Researcher: What does the starting design look like? It is an antibody Fv against an HTH luxR-type domain-containing protein from Bacteroidota.

The target sequence: MIEQNFVQDKDWDDFRQIFEQVHQDFFQRLQRNSQDLTPSDLRLASLIRLNIPSKDIAVVLGISPDSLRIARYRLRKKLGMTQGDSLSHFIGSL

The starting Fv: VH: QVQLKESGPGLVAPSQSLSITCTVSGFSLTEGDDHWVRQPPGKGLEWLGVIYYNGRTGYNSALMSRVSISKDNSKSQVFLKMKSLQTDDTAMYYCARIEEDPKNPDTLGYYWGQGTSVTVSS VL: QAVVTQESALTTSPGETVTLTCRSSTGAVTEDNIVNWVQEKPDHLFTGLIGGTSNRNPGVPARFSGSLIGDKAALTITGAQTEDEAIYFCALNIHLQWVFGGGTKLTVL

The predicted pose of the binder on its target:
């Protein structure tokens, strides 16, 4: 878990290394869907992949629930998601 | 600040094509998504489609065979084209912008143009 | 084919709090949706009020707020003013399709 005092690039690099040991190729599979994914998008997608509830995702990322809603919208837009598919289901199927 | 202005033909004959231009000032086209919306007389609003910051498009599924959206980033212009117009395509046509603010990434600005009237009549 | 439903008309008085709602035929409006609110005044003057469900546009008075309430999106005007008399549309993002509600005519007496 990322503590509030250590929210920056260093905490992300550590998390990503551990995440990739467990969820091999997840980021490569995700990035096949879009060339526009930022580090923030990858962070969000990884937390969704871990089935962390939205309210807890907002706390981990240090953002408001409103900001998380916009970040989820932007991620859906970048992934080109269409009819009937939830972000959690799409990311869970990768 | 952000301003959008539509320019179109006013009158179009049935079966012909419509072209409308939206000129965006105050912001770069690559900093937001640009939408087309119409309002037929006495009716509500209908979303036509979008061109995203990166040039990818999305369309109202009921209209997608007739609607095409493109843009020229260097001219700050967004284009709507519709083919095979009929009288029920008579409407006010608007461009609208969902703007992202790099300084406030948790916000989406929502801006509308003045609209342009299009009448489809013989 | 999603249908977005709003109250057709509401009446309020200056100083009162009024809430306009926006619901979807496809189910509850959730965190997976984005809701925009736009105000229409005469002669087809559209002003964006709320983007991203709750985020006010720059320059929009603080009395306007957007939220999710139960299964619906809501626009709340806290302390309505006479100039708030207008038609209010919501636009709901449903799987990257934008669907407008029919609009609510707000009368401020």

Modeller: Structures and outcomes here all come from computation, not experiment. Numbering is sequential along each chain; antibody residues carry VH or VL, and the rest are the target's.

The Fv sits on a largely helical, basic patch. VH Asp33, VH Glu100 and VL Asp32 form salt bridges with Lys77, Arg74 and Arg72, respectively. VH Leu108, VL Ile34 and VL Trp98 gather around Tyr73, while VH Tyr52 lies against Lys77.

Researcher: Should I expect VH Thr107→Lys to leave binding intact, or change it?

Modeller: Change it for the better, by prediction. Either residue in this CDR-H3 position hydrogen-bonds to Arg74 through its backbone, so the contacts don't explain the gain. This becomes the working design.

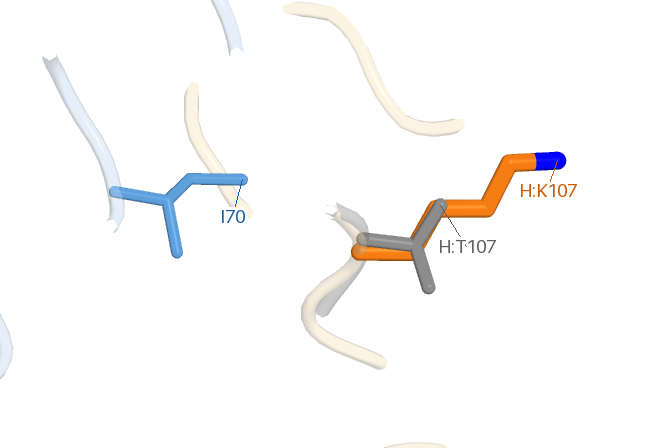
VH Thr107→Lys near Ile70, with the old side chain gray, the new one orange and target residues blue. These views use one predicted model apiece and draw its polar contacts as dashes; the text follows the consensus of the predictions, so the two can differ.

Researcher: Briefly: VH Leu108→Ile + VL Gly52→Ser and binding?

Modeller: The pair severely impairs predicted binding. VH Leu108 rests on Ile70 and Tyr73, and VL Gly52 grazes Ile70, but the variant has no reliable pose. Earlier branching or an added side chain might crowd this spot.

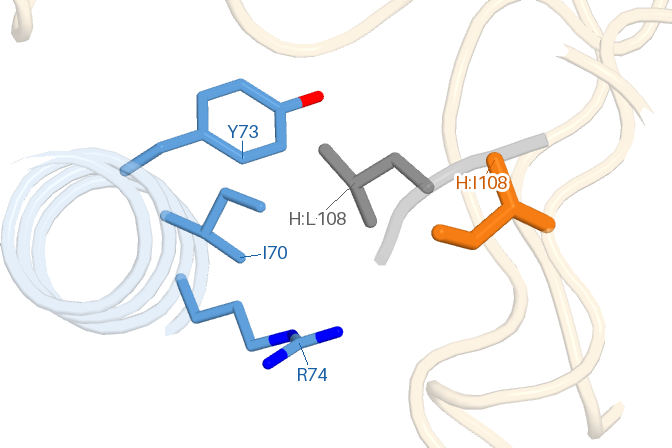
VH Leu108→Ile overlaid on the earlier pose, with Ile70, Tyr73 and Arg74.

Researcher: Your verdict on VH Leu29→His + VL Asp32→Glu: a help, a hindrance, or neither?

Modeller: A predicted hindrance. The longer VL Glu32 keeps the salt bridges to Arg72 and Arg76, and VH position 29 has no steady contact either way. VH Arg56 shifts its hydrogen bond from the backbone of Lys77 to that of Asn33, but the cause of the decline is unclear.

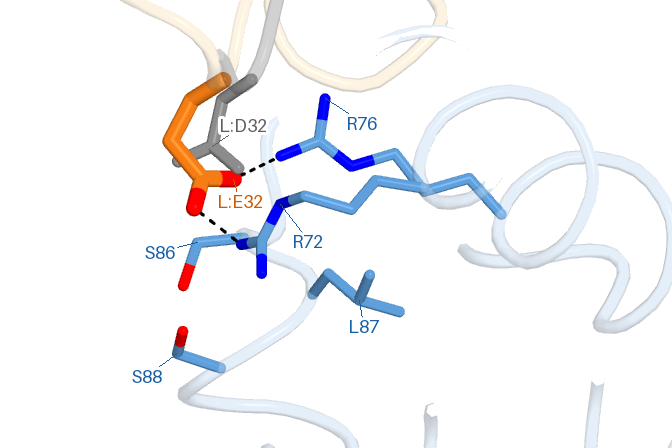
VL Asp32→Glu with Arg72, Arg76 and Ser86 to Ser88.

Researcher: Does VH Tyr52→Lys + VH Tyr53→His improve binding?

Modeller: No, predicted binding is much worse. These CDR-H2 tyrosines cover Lys77 and hydrogen-bond to Asp36, respectively. The variant cannot be placed with confidence, perhaps because a lysine now faces another lysine.

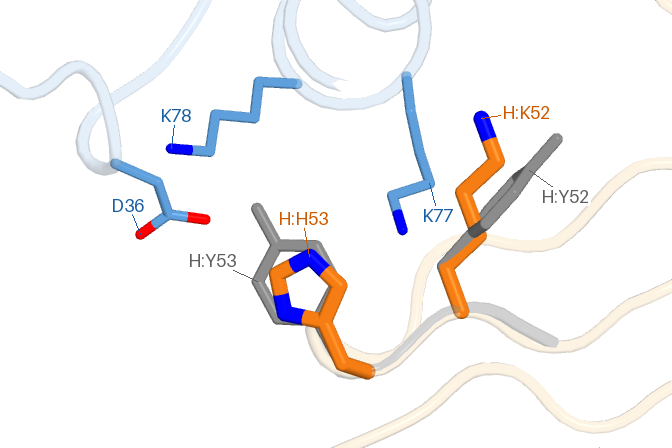
VH Tyr52→Lys + VH Tyr53→His overlaid on the earlier pose, with Asp36, Lys77 and Lys78.

Researcher: Does VH Tyr52→Lys + VL Ile34→Val help or hurt?

Modeller: It hurts badly in the prediction, leaving the pose uncertain. Besides repeating that lysine, it shortens a CDR-L1 side chain that touches Arg69, Ile70 and Tyr73. Either could be responsible.

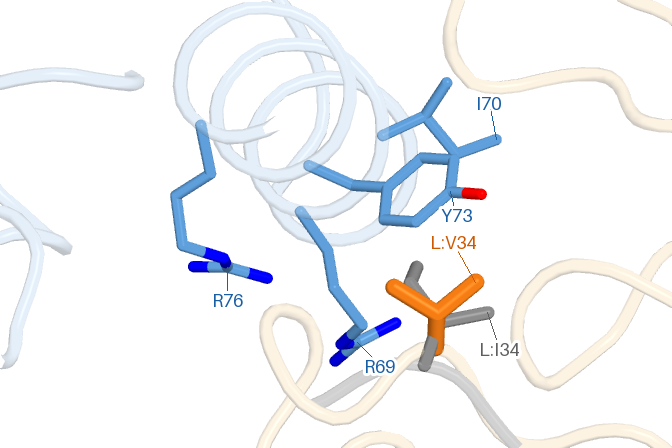
VL Ile34→Val overlaid on the earlier pose, with Arg69, Ile70, Tyr73 and Arg76.

Researcher: Should I expect VH Asp33→Ser + VL Gly52→Arg to boost binding?

Modeller: No, expect a steep decline. No dependable pose emerges. Serine cannot keep the salt bridge to Lys77, and arginine probably brings bulk and like charge close to Arg69.

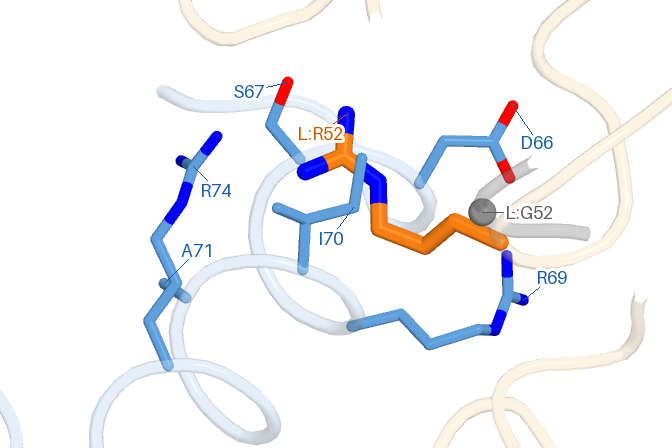
VL Gly52→Arg overlaid on the earlier pose, with Asp66, Ser67, Arg69, Ile70 and Arg74.

Researcher: Would VL Asn57→Thr leave binding intact, or change it?

Modeller: Change it, much for the worse, as modelled. This CDR-L2 asparagine has no steady target contact, yet the variant finds no convincing placement. The contacts offer no explanation.

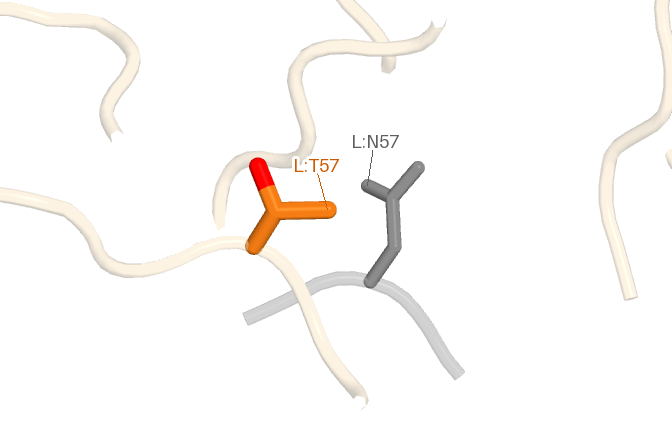
VL Asn57→Thr, with no target residue close enough to draw.

Researcher: Briefly: VH Glu100→Tyr + VL His95→Asn?

Modeller: They sharply impair computed binding, and the pose is unresolved. Tyrosine gives up the charge that pairs with Arg74, while asparagine replaces a ring lying along Gly84, Asp85 and Ser86. Both losses could matter.

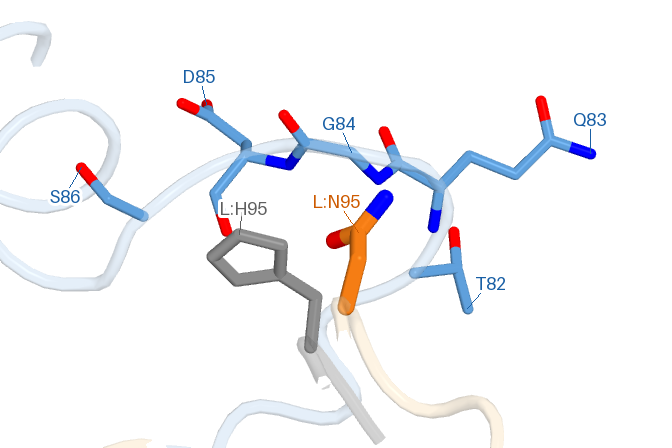
VL His95→Asn overlaid on the earlier pose, with Thr82 to Ser86.

Researcher: Is VL Ile34→Leu + VL Asn93→Phe a help, a hindrance, or neither?

Modeller: A major hindrance, by prediction. Both original residues touch Tyr73, and the variant has no trustworthy pose. Reshaping one neighbour while enlarging another may overfill the space around that ring.

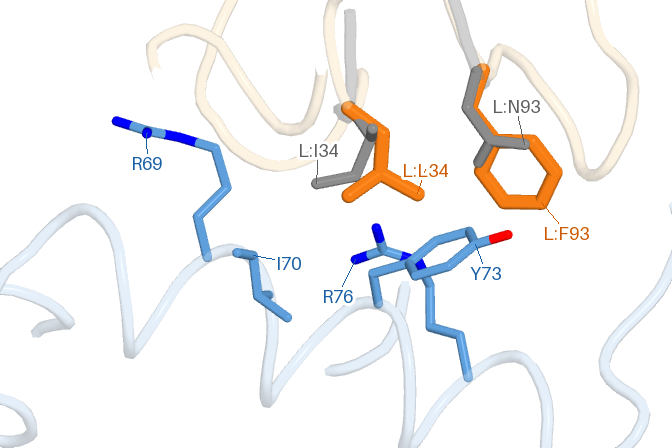
VL Ile34→Leu + VL Asn93→Phe overlaid on the earlier pose, with Arg69, Ile70, Tyr73 and Arg76.

Researcher: Does VL Thr30→Ser + VL Gln97→Val improve binding?

Modeller: Yes, predicted binding improves. VL position 30 still only brushes Arg69, but VL Val97 in CDR-L3 settles against Gln83, where the glutamine had no steady contact. The backbone of VH Tyr59 gains a hydrogen bond to Gln83, and VL His95 trades one with Asp85 for one with Gly84. A closer fit to this target loop may be the reason. Both edits join the working design.

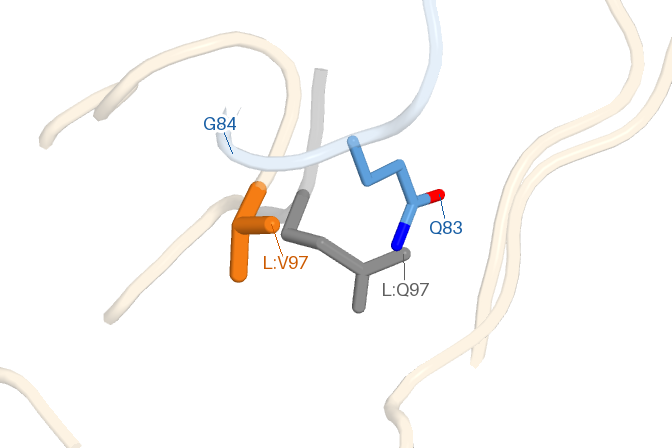
VL Gln97→Val with Gln83 and Gly84.

Researcher: Does VH Gly109→His + VL Ile94→Asp help or hurt?

Modeller: It helps, according to the prediction. Neither position holds a target contact before or after, so the effect is probably indirect. VH Asp106 gains a salt bridge to Arg74, and VL His95 moves off Asp85 and Ser86 onto Arg76. Both edits are carried forward.

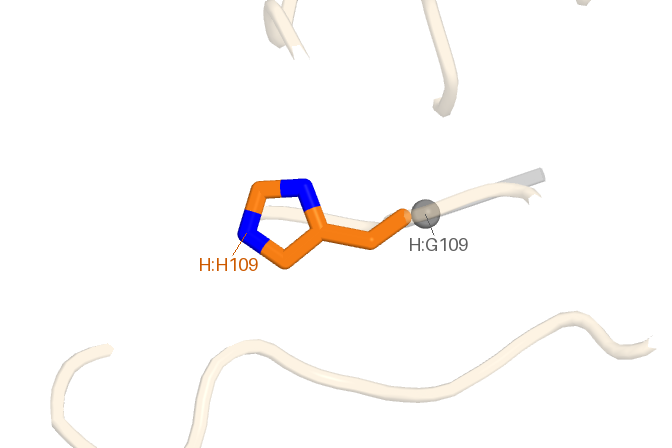
VH Gly109→His, with no target residue close enough to draw.

Researcher: Should I expect a boost from VL Asp32→Phe + VL Ser54→Leu?

Modeller: No, expect a decline. VL Phe32 leans on Arg72 but forfeits the salt bridges to Arg72 and Arg76. VL Leu54 touches Asp66 without the serine's hydrogen bond. Nonpolar contact seems a poor substitute beside these charged residues.

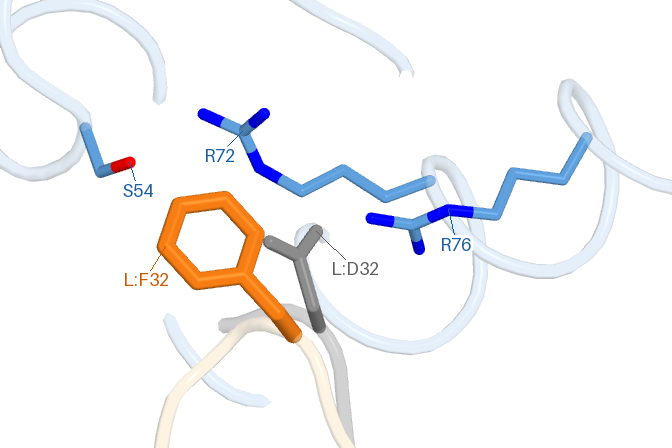
VL Asp32→Phe with the target's Ser54, Arg72 and Arg76.

Researcher: Does VH Tyr52→Asn leave binding intact, or change it?

Modeller: It changes predicted binding for the worse. Asparagine hardly reaches Lys77, and VL His95 loses its hold on Gly84. This lone edit suggests the aromatic ring matters as a surface for the lysine's long side chain, which also fits both steps with lysine here.

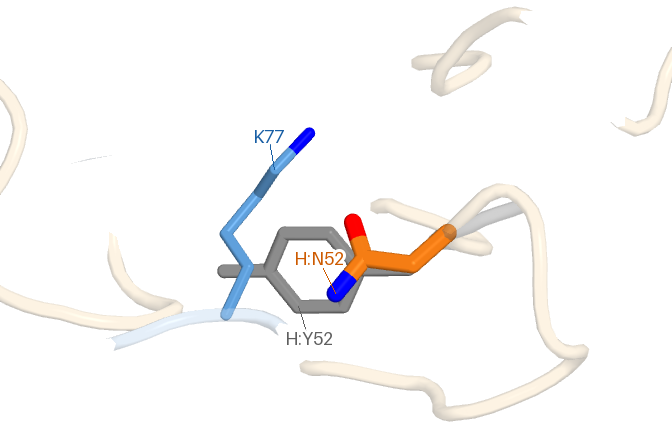
VH Tyr52→Asn with Lys77.

Researcher: Briefly: VL Glu31→Lys + VL Val97→Lys?

Modeller: They greatly impair modelled binding. VL Glu31 hydrogen-bonds to the target's Ser54 and lies against Arg72, whereas lysine merely skims Arg69. VL Lys97 keeps little of the valine's contact with Gln83. Added positive charge probably suits this basic surface poorly.

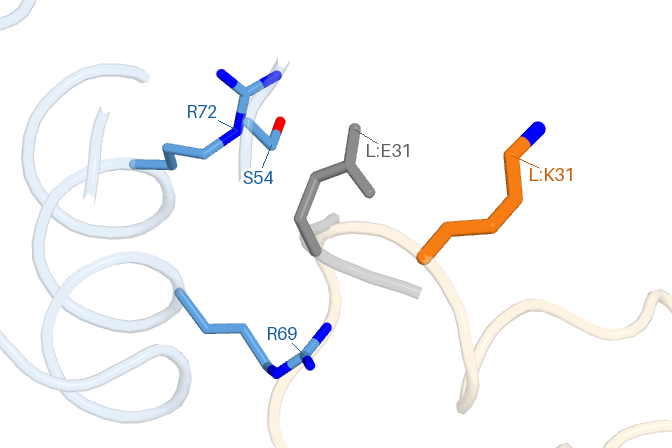
VL Glu31→Lys with the target's Ser54, Arg69 and Arg72.

Researcher: Your verdict on VL Ser30→Glu + VL Ile34→Asp?

Modeller: A large predicted hindrance, with no credible pose. VL Ser30 is only at the edge of Arg69, but VL Ile34 sits against Tyr73, where a charged aspartate would plausibly be a poor fit.

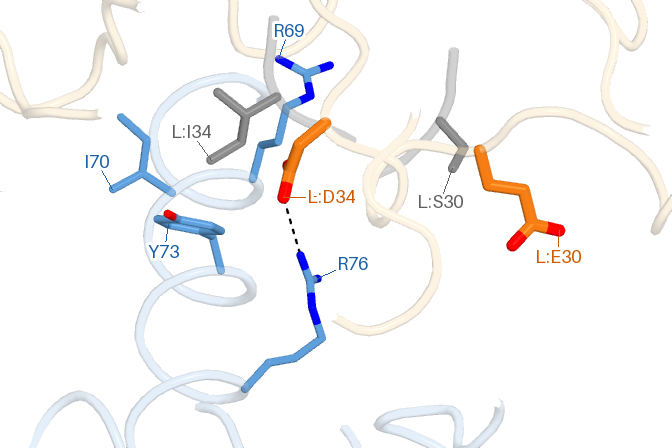
VL Ser30→Glu + VL Ile34→Asp with Arg69, Ile70, Tyr73 and Arg76.

Researcher: Does VL Ser30→Glu + VL Ser54→Thr improve binding?

Modeller: No, it's predicted to be roughly neutral, so the working design stays. VL Glu30 still just brushes Arg69, and VL Thr54 touches Asp66 without the hydrogen bond. Tolerating the glutamate here points to VL Asp34 as the likelier problem in the previous step.

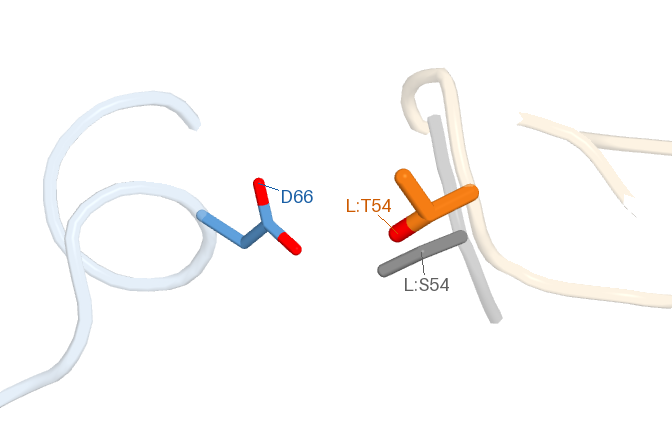
VL Ser54→Thr with Asp66.

Researcher: Does VL Gly52→Asp + VL His95→Leu help or hurt?

Modeller: It hurts computed binding. VL Asp52 gains a salt bridge to Arg69 and contact with Ile70. VL Leu95 keeps the backbone bond to Gly84 but loses the histidine's hydrogen bond and packing with Arg76, and VL Asn93 comes off Tyr73. Those losses may outweigh the new charge pair.

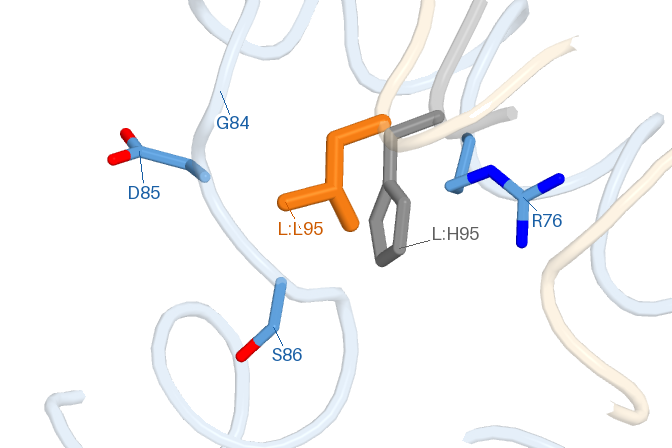
VL His95→Leu with Arg76, Gly84, Asp85 and Ser86.

Researcher: Which design is best overall?

Modeller: The one carrying VH Thr107→Lys + VH Gly109→His + VL Thr30→Ser + VL Ile94→Asp + VL Gln97→Val. It is predicted to bind far better than the start, with moderate confidence in its interface.

Its sequence: VH: QVQLKESGPGLVAPSQSLSITCTVSGFSLTEGDDHWVRQPPGKGLEWLGVIYYNGRTGYNSALMSRVSISKDNSKSQVFLKMKSLQTDDTAMYYCARIEEDPKNPDKLHYYWGQGTSVTVSS VL: QAVVTQESALTTSPGETVTLTCRSSTGAVSEDNIVNWVQEKPDHLFTGLIGGTSNRNPGVPARFSGSLIGDKAALTITGAQTEDEAIYFCALNDHLVWVFGGGTKLTVL

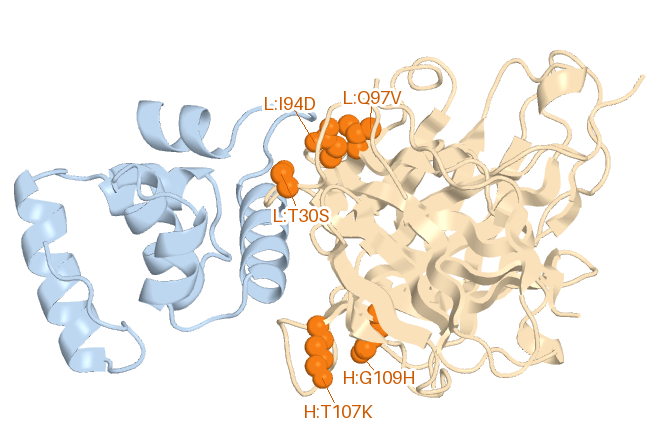
The final complex, with the target pale blue, the binder pale orange and side chains that differ from the start as orange spheres.

Researcher: What does this target want from a binder?

Modeller: The predictions favor acidic side chains facing its basic residues: VH Asp33 at Lys77, VH Glu100 and VH Asp106 at Arg74, and VL Glu31 and VL Asp32 around Arg72 and Arg76. They favor a nonpolar cradle for Tyr73, including VH Leu108, VL Ile34 and VL Trp98, and an aromatic VH Tyr52 against Lys77. In CDR-L3, they favor VL His95 bonding to Arg76 and Gly84, and a compact VL Val97 against Gln83.

Most edits came in pairs, so individual blame is tentative. Still, the predictions argue against removing those acids, aiming positive charge at the basic patch, reshaping the residues around Tyr73, or assuming that a residue without contacts, such as VL Asn57, is free to change.